Designing a minibinder against a Chloroflexota response regulator

A leucine on a target helix marks the middle of this site, in a nonpolar patch bordered by acidic side chains. The target is a two-component system response regulator from unclassified Chloroflexota, possibly just one domain of it.

Target sequence: MRAHRRAARDRDHPSPDLGYPRDRMPDPLNGPAKRVVIGEDDEPIAVLLRDAINDQPGYQAVVVADGRKALDGARDGHPDLLILDIMMPGLSGFEVYDRIRADAATATLPVLFISAAVDHFAEDFLRRGITDVIAKPFELNDVLDRVRAICPPAA

Starting minibinder, 63 residues: MSPLDEILEFIEEIDDEEVAERLARILRDYLRKRRPSGAPLRQLLRYFISYYEYKRRRRRERR

This is the structural model for those sequences.
């Protein structure tokens, strides 16, 4: 199926492929790279995080800047990990999370939240049973360690 | 000294040419799209420092 082509051309057609970086080819001896979608609208932070993850052996990452694109990326990109900020244009990170958990195709997708207001959202995390949360501001090494723990590279 | 001046000074002092160029490009793109105030720029500096520390650690691991 060609994801970018439809007879009707509005927002409800499938999103195009995310276009993972081609210089991050899967290692045949270690299996295919783990795919990470990053939903973050603060572009400098998103770019630094993407670049750091792309530097890790066995990972490929892309960034989307709104919640609708994050949801579409989770559904169409077949990622191994979704990293979500809560506060995004379109859908919030919680709205994206709730929709991916409600869809059998994505219900088990690992999600790591990165949030500036962790205490403010504590009840929202608790109600959903979410424990993979990093507070902003973060250190890149801490995020990378958590990514590797949640989503180990292919054996 | 302004937060922007602090970021520019930090980038200038980086001894890794690839890292300095990448951070300068990120800053330039950010400033073109936004008119950030002092607090967002101070937060950006913190992330730039974290990125540089990450890249330094990685260079040591590669020898």
């Amino acid at each position: 199926m060609r994801a970018h082509r439809r007879a009707a051309r509005d927002r409800d057609h499938p999103s195009p492929d995310l276009g993972y970086p081609r210089d991050r080819m899967p290692d045949p001896l270690n299996g295919p790279a783990k795919r990470v979608v990053i939903g973050e609208d603060d572009e400098p932070i998103a770019v630094l995080l993407r670049d750091a993850i792309n530097d890790q052996p066995g990972y490929q990452a892309v960034v989307v800047a709104d919640g609708r694109k994050a949801l579409d990326g989770a559904r169409d990109g077949h990622p191994d990990l979704l990293i979500l900020d809560i506060m995004m244009p379109g859908l919030s990170g919680f709205e994206v999370y709730d929709r991916i958990r409600a869809d059998a195709a994505t219900a088990t997708l690992p999600v790591l939240f990165i949030s500036a207001a962790v205490d403010h959202f504590a009840e929202d995390f608790l109600r959903r049973g979410i424990t993979d949360v990093i507070a902003k501001p973060f250190e890149l090494n801490d995020v990378l360690d958590r990514v590797r723990a949640i989503c180990p590279p292919a054996a | 000294m302004s937060p922007l001046d602090e970021i520019l000074e930090f980038i200038e002092e980086i001894d890794d040419e690839e890292v300095a160029e990448r951070l300068a490009r990120i800053l330039r793109d950010y400033l073109r799209k936004r008119r950030p105030s002092g607090a967002p720029l101070r937060q950006l500096l913190r992330y730039f420092i974290s990125y540089y520390e990450y890249k330094r650690r990685r260079r040591r691991e590669r020898r």

Every structure and binding effect described here is computed, not measured. The binder meets the target through helices 2 and 3, and each candidate is made from the running best and compared with it.

1. What does P3A/Y47L do, when binder Pro3 in helix 1 has no lasting contact and Tyr47 in helix 3 rests on target Ile45, Pro137 and Phe138? It is predicted to strengthen binding and becomes the running best. Leu47 touches target Pro44, Ile45, Leu48 and Phe138, while binder Leu23 gains contact with target Leu48. The smaller side chain may fit this nonpolar patch better, though its effect is not isolated.

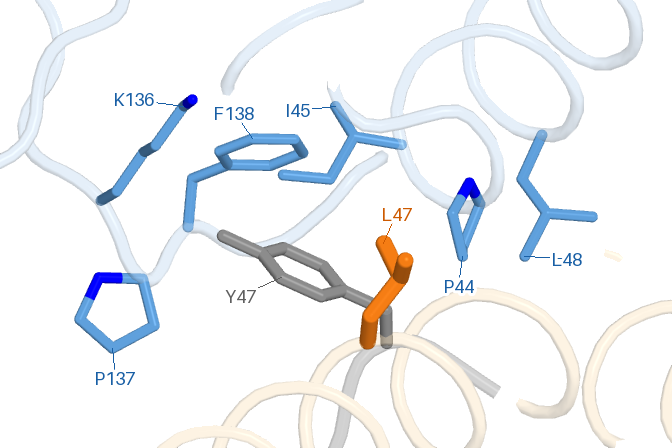
Y47L beside target Pro44, Ile45, Leu48 and Phe138, with the old side chain gray, the new one orange and target residues blue. Throughout, dashed lines are the polar contacts of just the one model drawn; the text counts only contacts that most of the models share.

2. How does L47W/S50M/Y54T/R62Q fare? Binder Leu47 sits on the nonpolar patch, Ser50 hydrogen-bonds to target Glu139 and the Leu140 backbone, and Tyr54 to target Ala52, Asp55 and Gln56; binder Arg62 has no steady partner. The candidate ranks far lower and is dropped. No reliable bound arrangement emerges, possibly because of both crowding and lost hydrogen bonds.

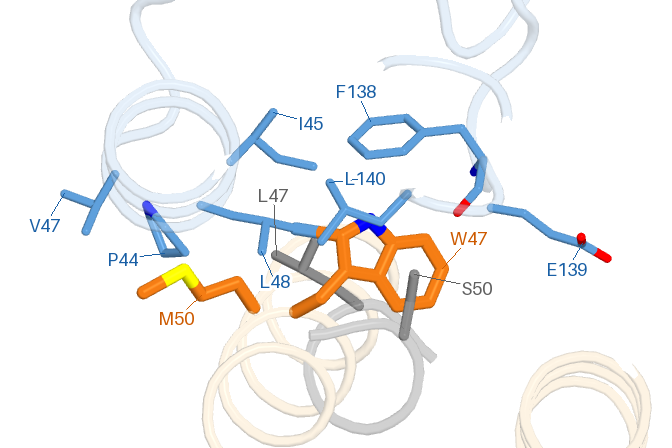
L47W/S50M near target Ile45, Leu48, Glu139 and Leu140.

3. What happens with L44A/Y51A, given that binder Leu44 touches target Pro44, and binder Tyr51 covers target Leu48 and Leu140 while hydrogen-bonding to Asp51? The pair is expected to hurt greatly and is not kept. The binder's placement becomes uncertain; two alanines probably leave too much nonpolar surface uncovered.

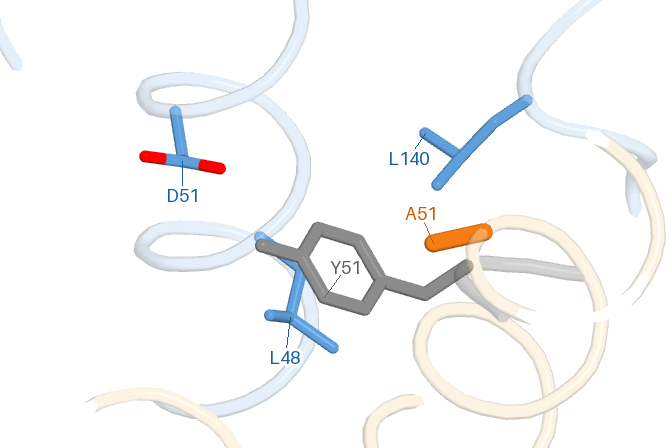
Y51A laid onto the earlier pose, with target Leu48, Asp51 and Leu140.

4. What follows from S50T/R58H, where binder Ser50 bonds to target Glu139 and Leu140, and binder Arg58 to the backbone of target Asp55? Binding is predicted to weaken sharply, so the running best stands. There is no dependable structure to inspect. Threonine keeps a hydroxyl, but its extra methyl may fit poorly so near the target backbone.

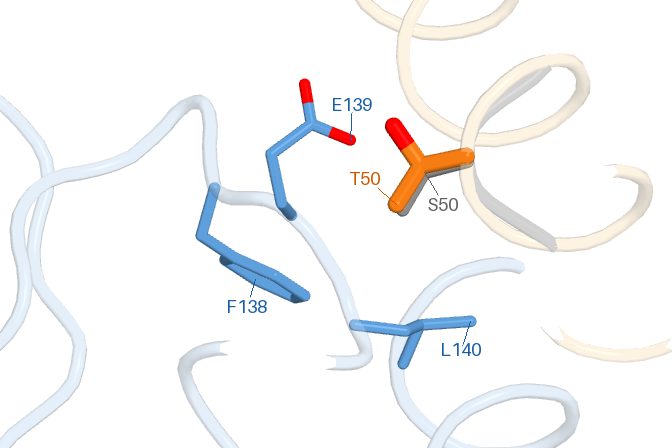
S50T overlaid on the earlier pose, beside target Phe138, Glu139 and Leu140.

5. Does L44Y/R58A matter, with binder Leu44 lying against target Pro44 and binder Arg58 against target Asp55? It ranks much lower and is set aside. With no trustworthy pose, one can only infer that tyrosine is too bulky here or that alanine gives up useful packing.

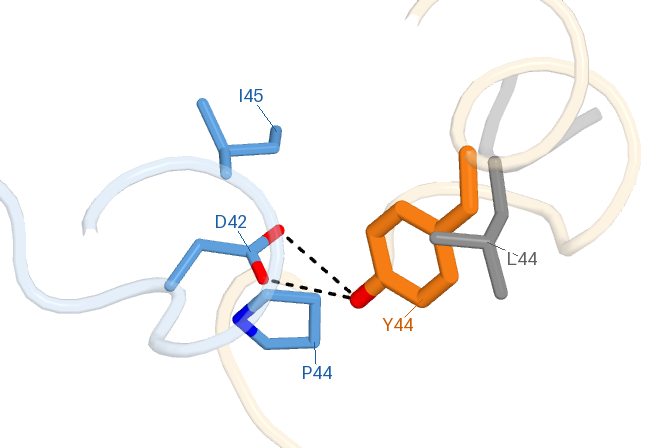
L44Y next to target Asp42, Pro44 and Ile45.

6. What about R22G/Y54E? Binder Arg22 in helix 2 forms a salt bridge with target Asp51, and binder Tyr54 lies over target Ala52 and Leu144. The substitutions are predicted to diminish binding greatly, and neither stays. The complex is poorly defined. Glycine may loosen the helix, while glutamate would bring negative charge to an already acidic surface.

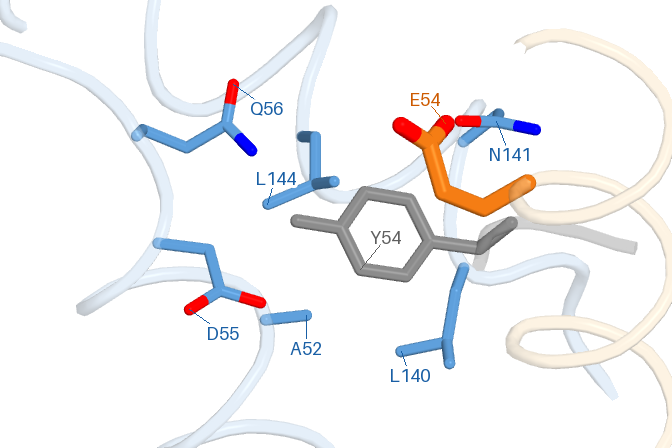
Y54E placed on the earlier pose, among target Ala52, Asp55, Gln56 and Leu144.

7. How does F48I/K55R compare, when binder Phe48 touches target Leu48 and binder Lys55 pairs with target Asp55? It ranks far lower and is discarded. Both substitutions preserve chemical class, yet the binder cannot be placed reliably, suggesting that shape matters at one or both positions.

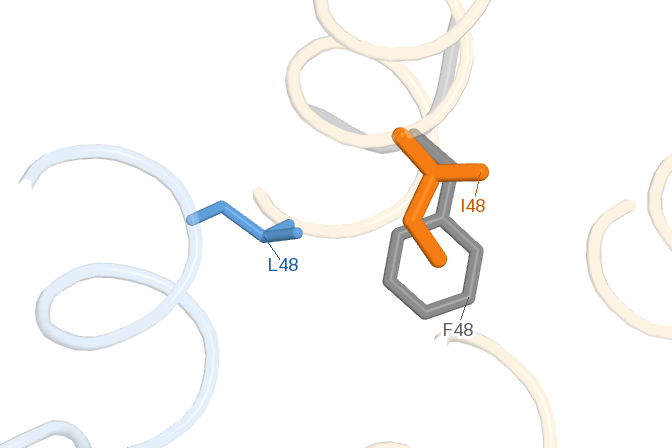
Binder substitution F48I beside target Leu48.

8. What comes of S50H/Y54G, which replaces the binder serine bonded to target Glu139 and Leu140 and the tyrosine lying on target Ala52 and Leu144? It is expected to hurt badly, leaving the running best unchanged. No clear pose results. Histidine may be too large for the serine's space, and glycine offers nothing in place of the ring.

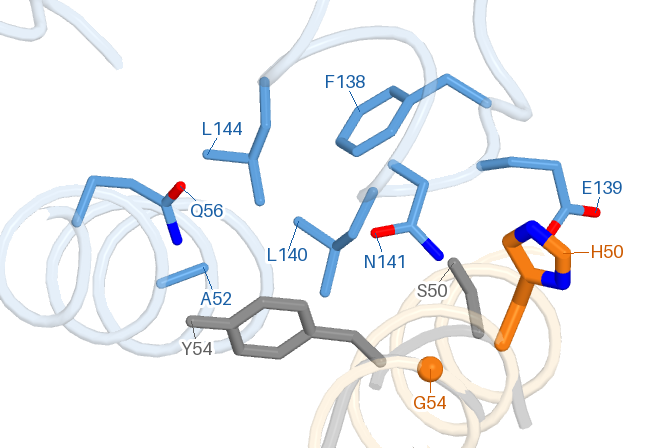
S50H/Y54G laid onto the earlier pose, near target Ala52, Glu139, Leu140 and Leu144.

9. What is the effect of R58L/R62I near the end of helix 3, where binder Arg58 bonds to the target Asp55 backbone and binder Arg62 has no stable contact? Predicted binding is about the same, and the pair is not adopted. Leu58 still touches target Asp55 without the hydrogen bond, so that bond appears dispensable.

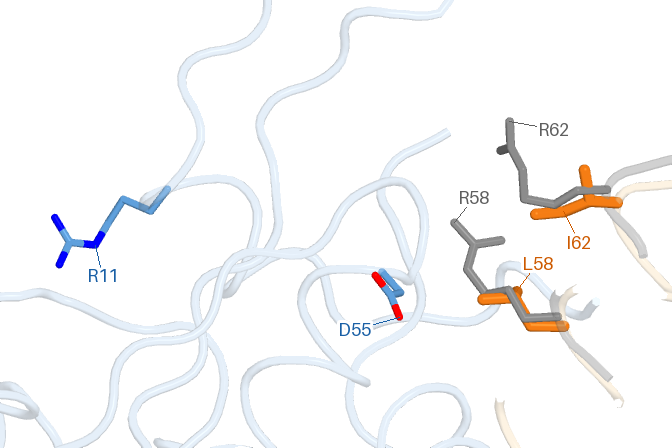
R58L/R62I with target Arg11 and Asp55.

10. Where does L47E/R58S land, given that binder Leu47 contacts target Pro44, Ile45, Leu48 and Phe138, and binder Arg58 contacts target Asp55? It ranks far below the running best and is dropped. The binding geometry is unresolved. Burying a carboxylate among nonpolar groups is a likely cost, although R58S may contribute.

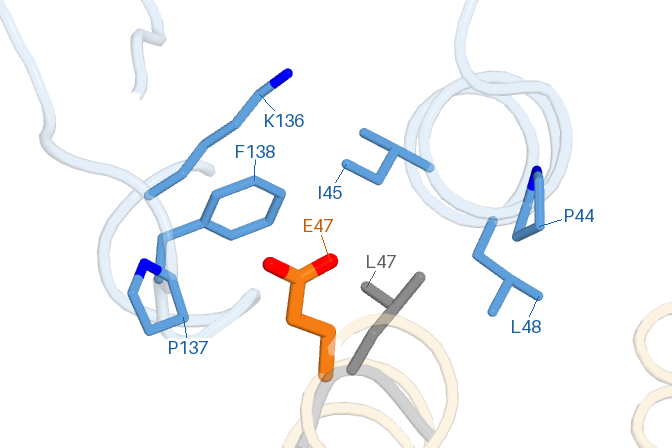
L47E overlaid on the earlier pose, among target Pro44, Ile45, Leu48 and Phe138.

11. What does R22F/P40A/R46P/E53R bring? Binder Arg22 pairs with target Asp51 but lies near target Arg50; binder Pro40 has no steady contact, Arg46 touches target Pro137, and Glu53 sits near target Glu139. The set is predicted to boost binding and is carried forward. Phe22 lies against target Val47, Leu48 and Asp51, and Arg53 forms a salt bridge with target Glu139, while binder Ala40 and Pro46 make no lasting contact. Added packing and relief of like-charge repulsion plausibly share the credit.

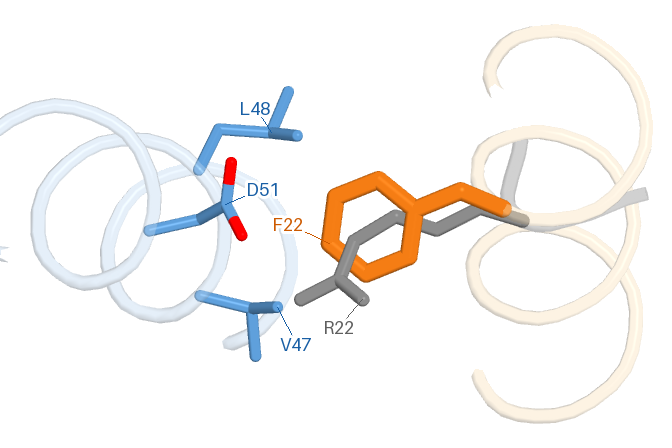
R22F beside target Val47, Leu48 and Asp51.

12. How does L23Y/Y51M do, when both old binder residues touch target Leu48 and Tyr51 also hydrogen-bonds to target Asp51? It is predicted to weaken binding severely and is not retained. No convincing complex forms in the model. Methionine lacks the ring and hydroxyl, and a tyrosine at binder position 23 may crowd the interface.

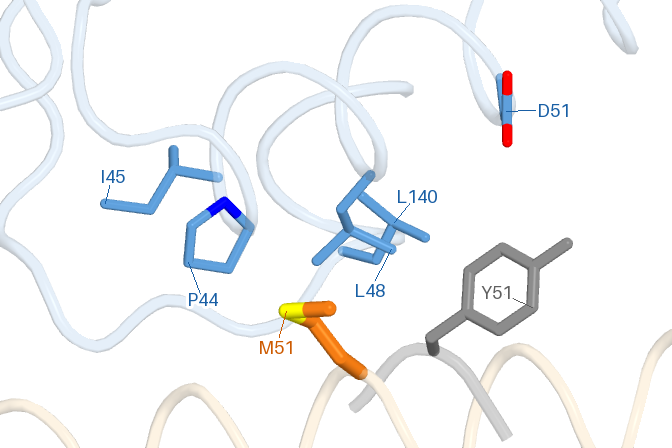
Y51M near target Leu48, Asp51 and Leu140.

13. What happens with R34S/L47A, where binder Arg34 in helix 2 grazes target Asp41 and binder Leu47 occupies the nonpolar patch? The pair is expected to help and becomes the running best. Ser34 has no steady partner, and Ala47 only brushes target Ile45 and Leu48. Binder Pro46 now meets target Pro137, and binder Ser50 trades packing on target Glu139 for a bond to the Phe138 backbone; binder Phe22 and Leu23 lose touch with target Leu48. Alanine may let helix 3 settle against the target loop, though neither substitution is tested alone.

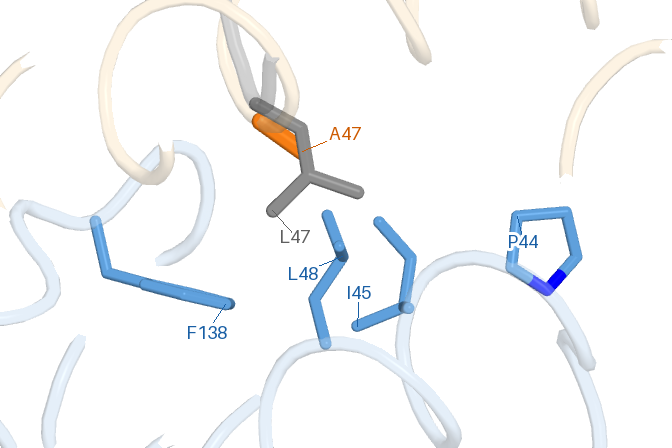
L47A with target Pro44, Ile45, Leu48 and Phe138.

14. Does I26V/Q43T make a difference, given that binder Ile26 spans target Pro44, Val47 and Leu48 while binder Gln43 has no regular contact? It ranks about level, so the running best stays. Val26 reaches only target Pro44, and binder Pro46 leaves target Pro137. Binder Phe22 regains target Leu48, which may compensate.

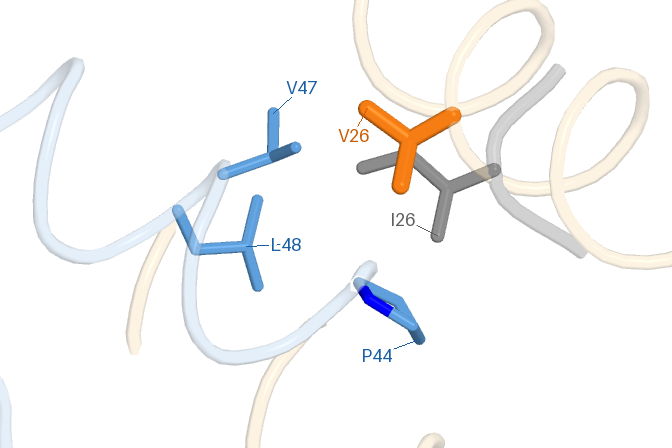
I26V beside target Pro44, Val47 and Leu48.

15. What follows from K55E/R58G, when binder Lys55 and Arg58 both form salt bridges with target Asp55? Binding is predicted to diminish sharply, and the pair is rejected. The binder shifts, with Glu55 near target Asp51 and Gly58 making no steady contact. Exchanging attraction for repulsion along this acidic edge is the likely cause.

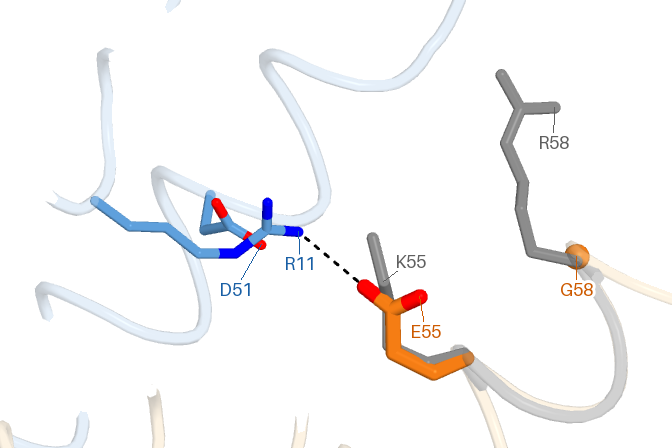
K55E/R58G with target Arg11 and Asp51, the old binder laid onto the new pose.

16. How does F48V/S50R/R53K/Y54F fare? Binder Phe48 touches target Leu48, Ser50 bonds to the target Phe138 and Leu140 backbone, Arg53 pairs with target Glu139, and Tyr54 bonds to target Asp55 and Gln56. The candidate ranks much lower and is not kept. Its placement is too uncertain to identify a cause, but arginine's bulk at position 50 and the lost tyrosine hydroxyl are plausible ones.

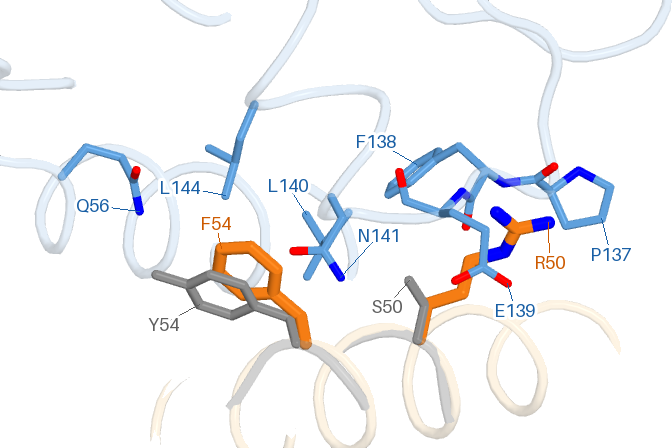
S50R/Y54F placed on the earlier pose, near target Gln56, Phe138, Leu140 and Leu144.

17. What about Y30Q/K33Y/F48L/S50A? Binder Tyr30 rests on target Pro44, Lys33 pairs with target Glu43, Phe48 touches target Leu48, and Ser50 bonds to the target backbone. These substitutions are expected to hurt greatly, and none is adopted. No reliable pose emerges, perhaps because packing, a salt bridge and hydrogen bonds are disturbed together.

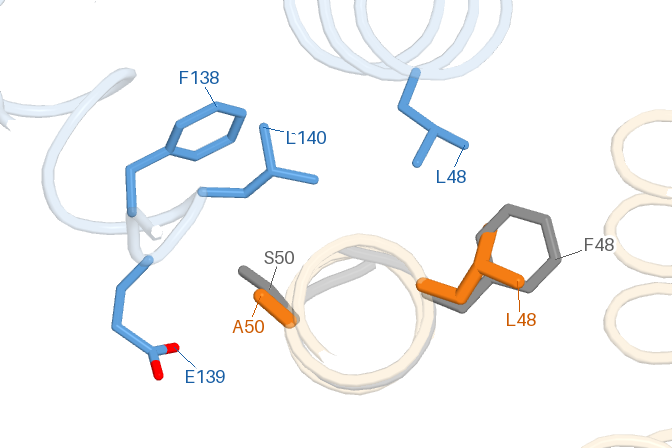
F48L/S50A laid onto the earlier pose, with target Leu48, Phe138, Glu139 and Leu140.

The best design overall is candidate 13, which carries P3A/R22F/R34S/P40A/R46P/Y47A/E53R. It ranks far higher than the start, and its interface is predicted with confidence.

Final sequence: MSALDEILEFIEEIDDEEVAEFLARILRDYLRKSRPSGAALRQLLPAFISYYRYKRRRRRERR

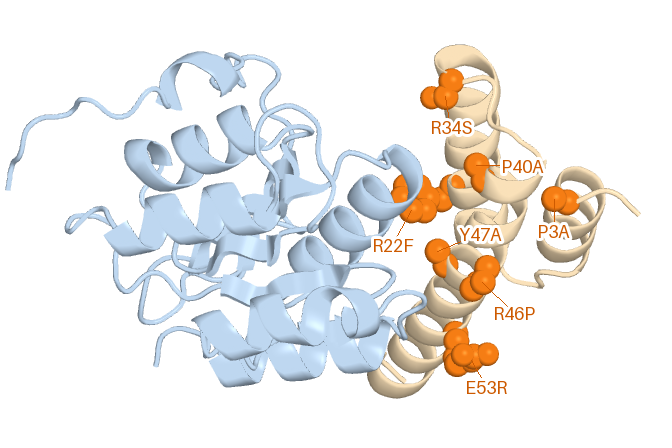
The whole final complex, with the target pale blue, the binder pale orange and side chains that differ from the start as orange spheres.

What does this target want from a binder? The predictions favor nonpolar cover for target Pro44 and Leu48, supplied by binder Ile26, Tyr30, Leu44 and Phe48, with Phe22 alongside on target Asp51. They favor tyrosines at binder positions 51 and 54, which combine packing with hydrogen bonds, a small nonpolar residue at 47, and serine at 50 to reach the target backbone. Positive side chains suit the acidic border: binder Lys33 for target Glu43, Arg53 for target Glu139, and Lys55, Arg58 and Arg62 for target Asp55, although the last two arginines appear replaceable.

The predictions disfavor acidic residues at binder positions 47, 54 and 55, a large ring at 44 or 47, and replacement of Phe48, Ser50, Tyr51 or Tyr54. Because every candidate combines substitutions, each single-position preference remains an inference.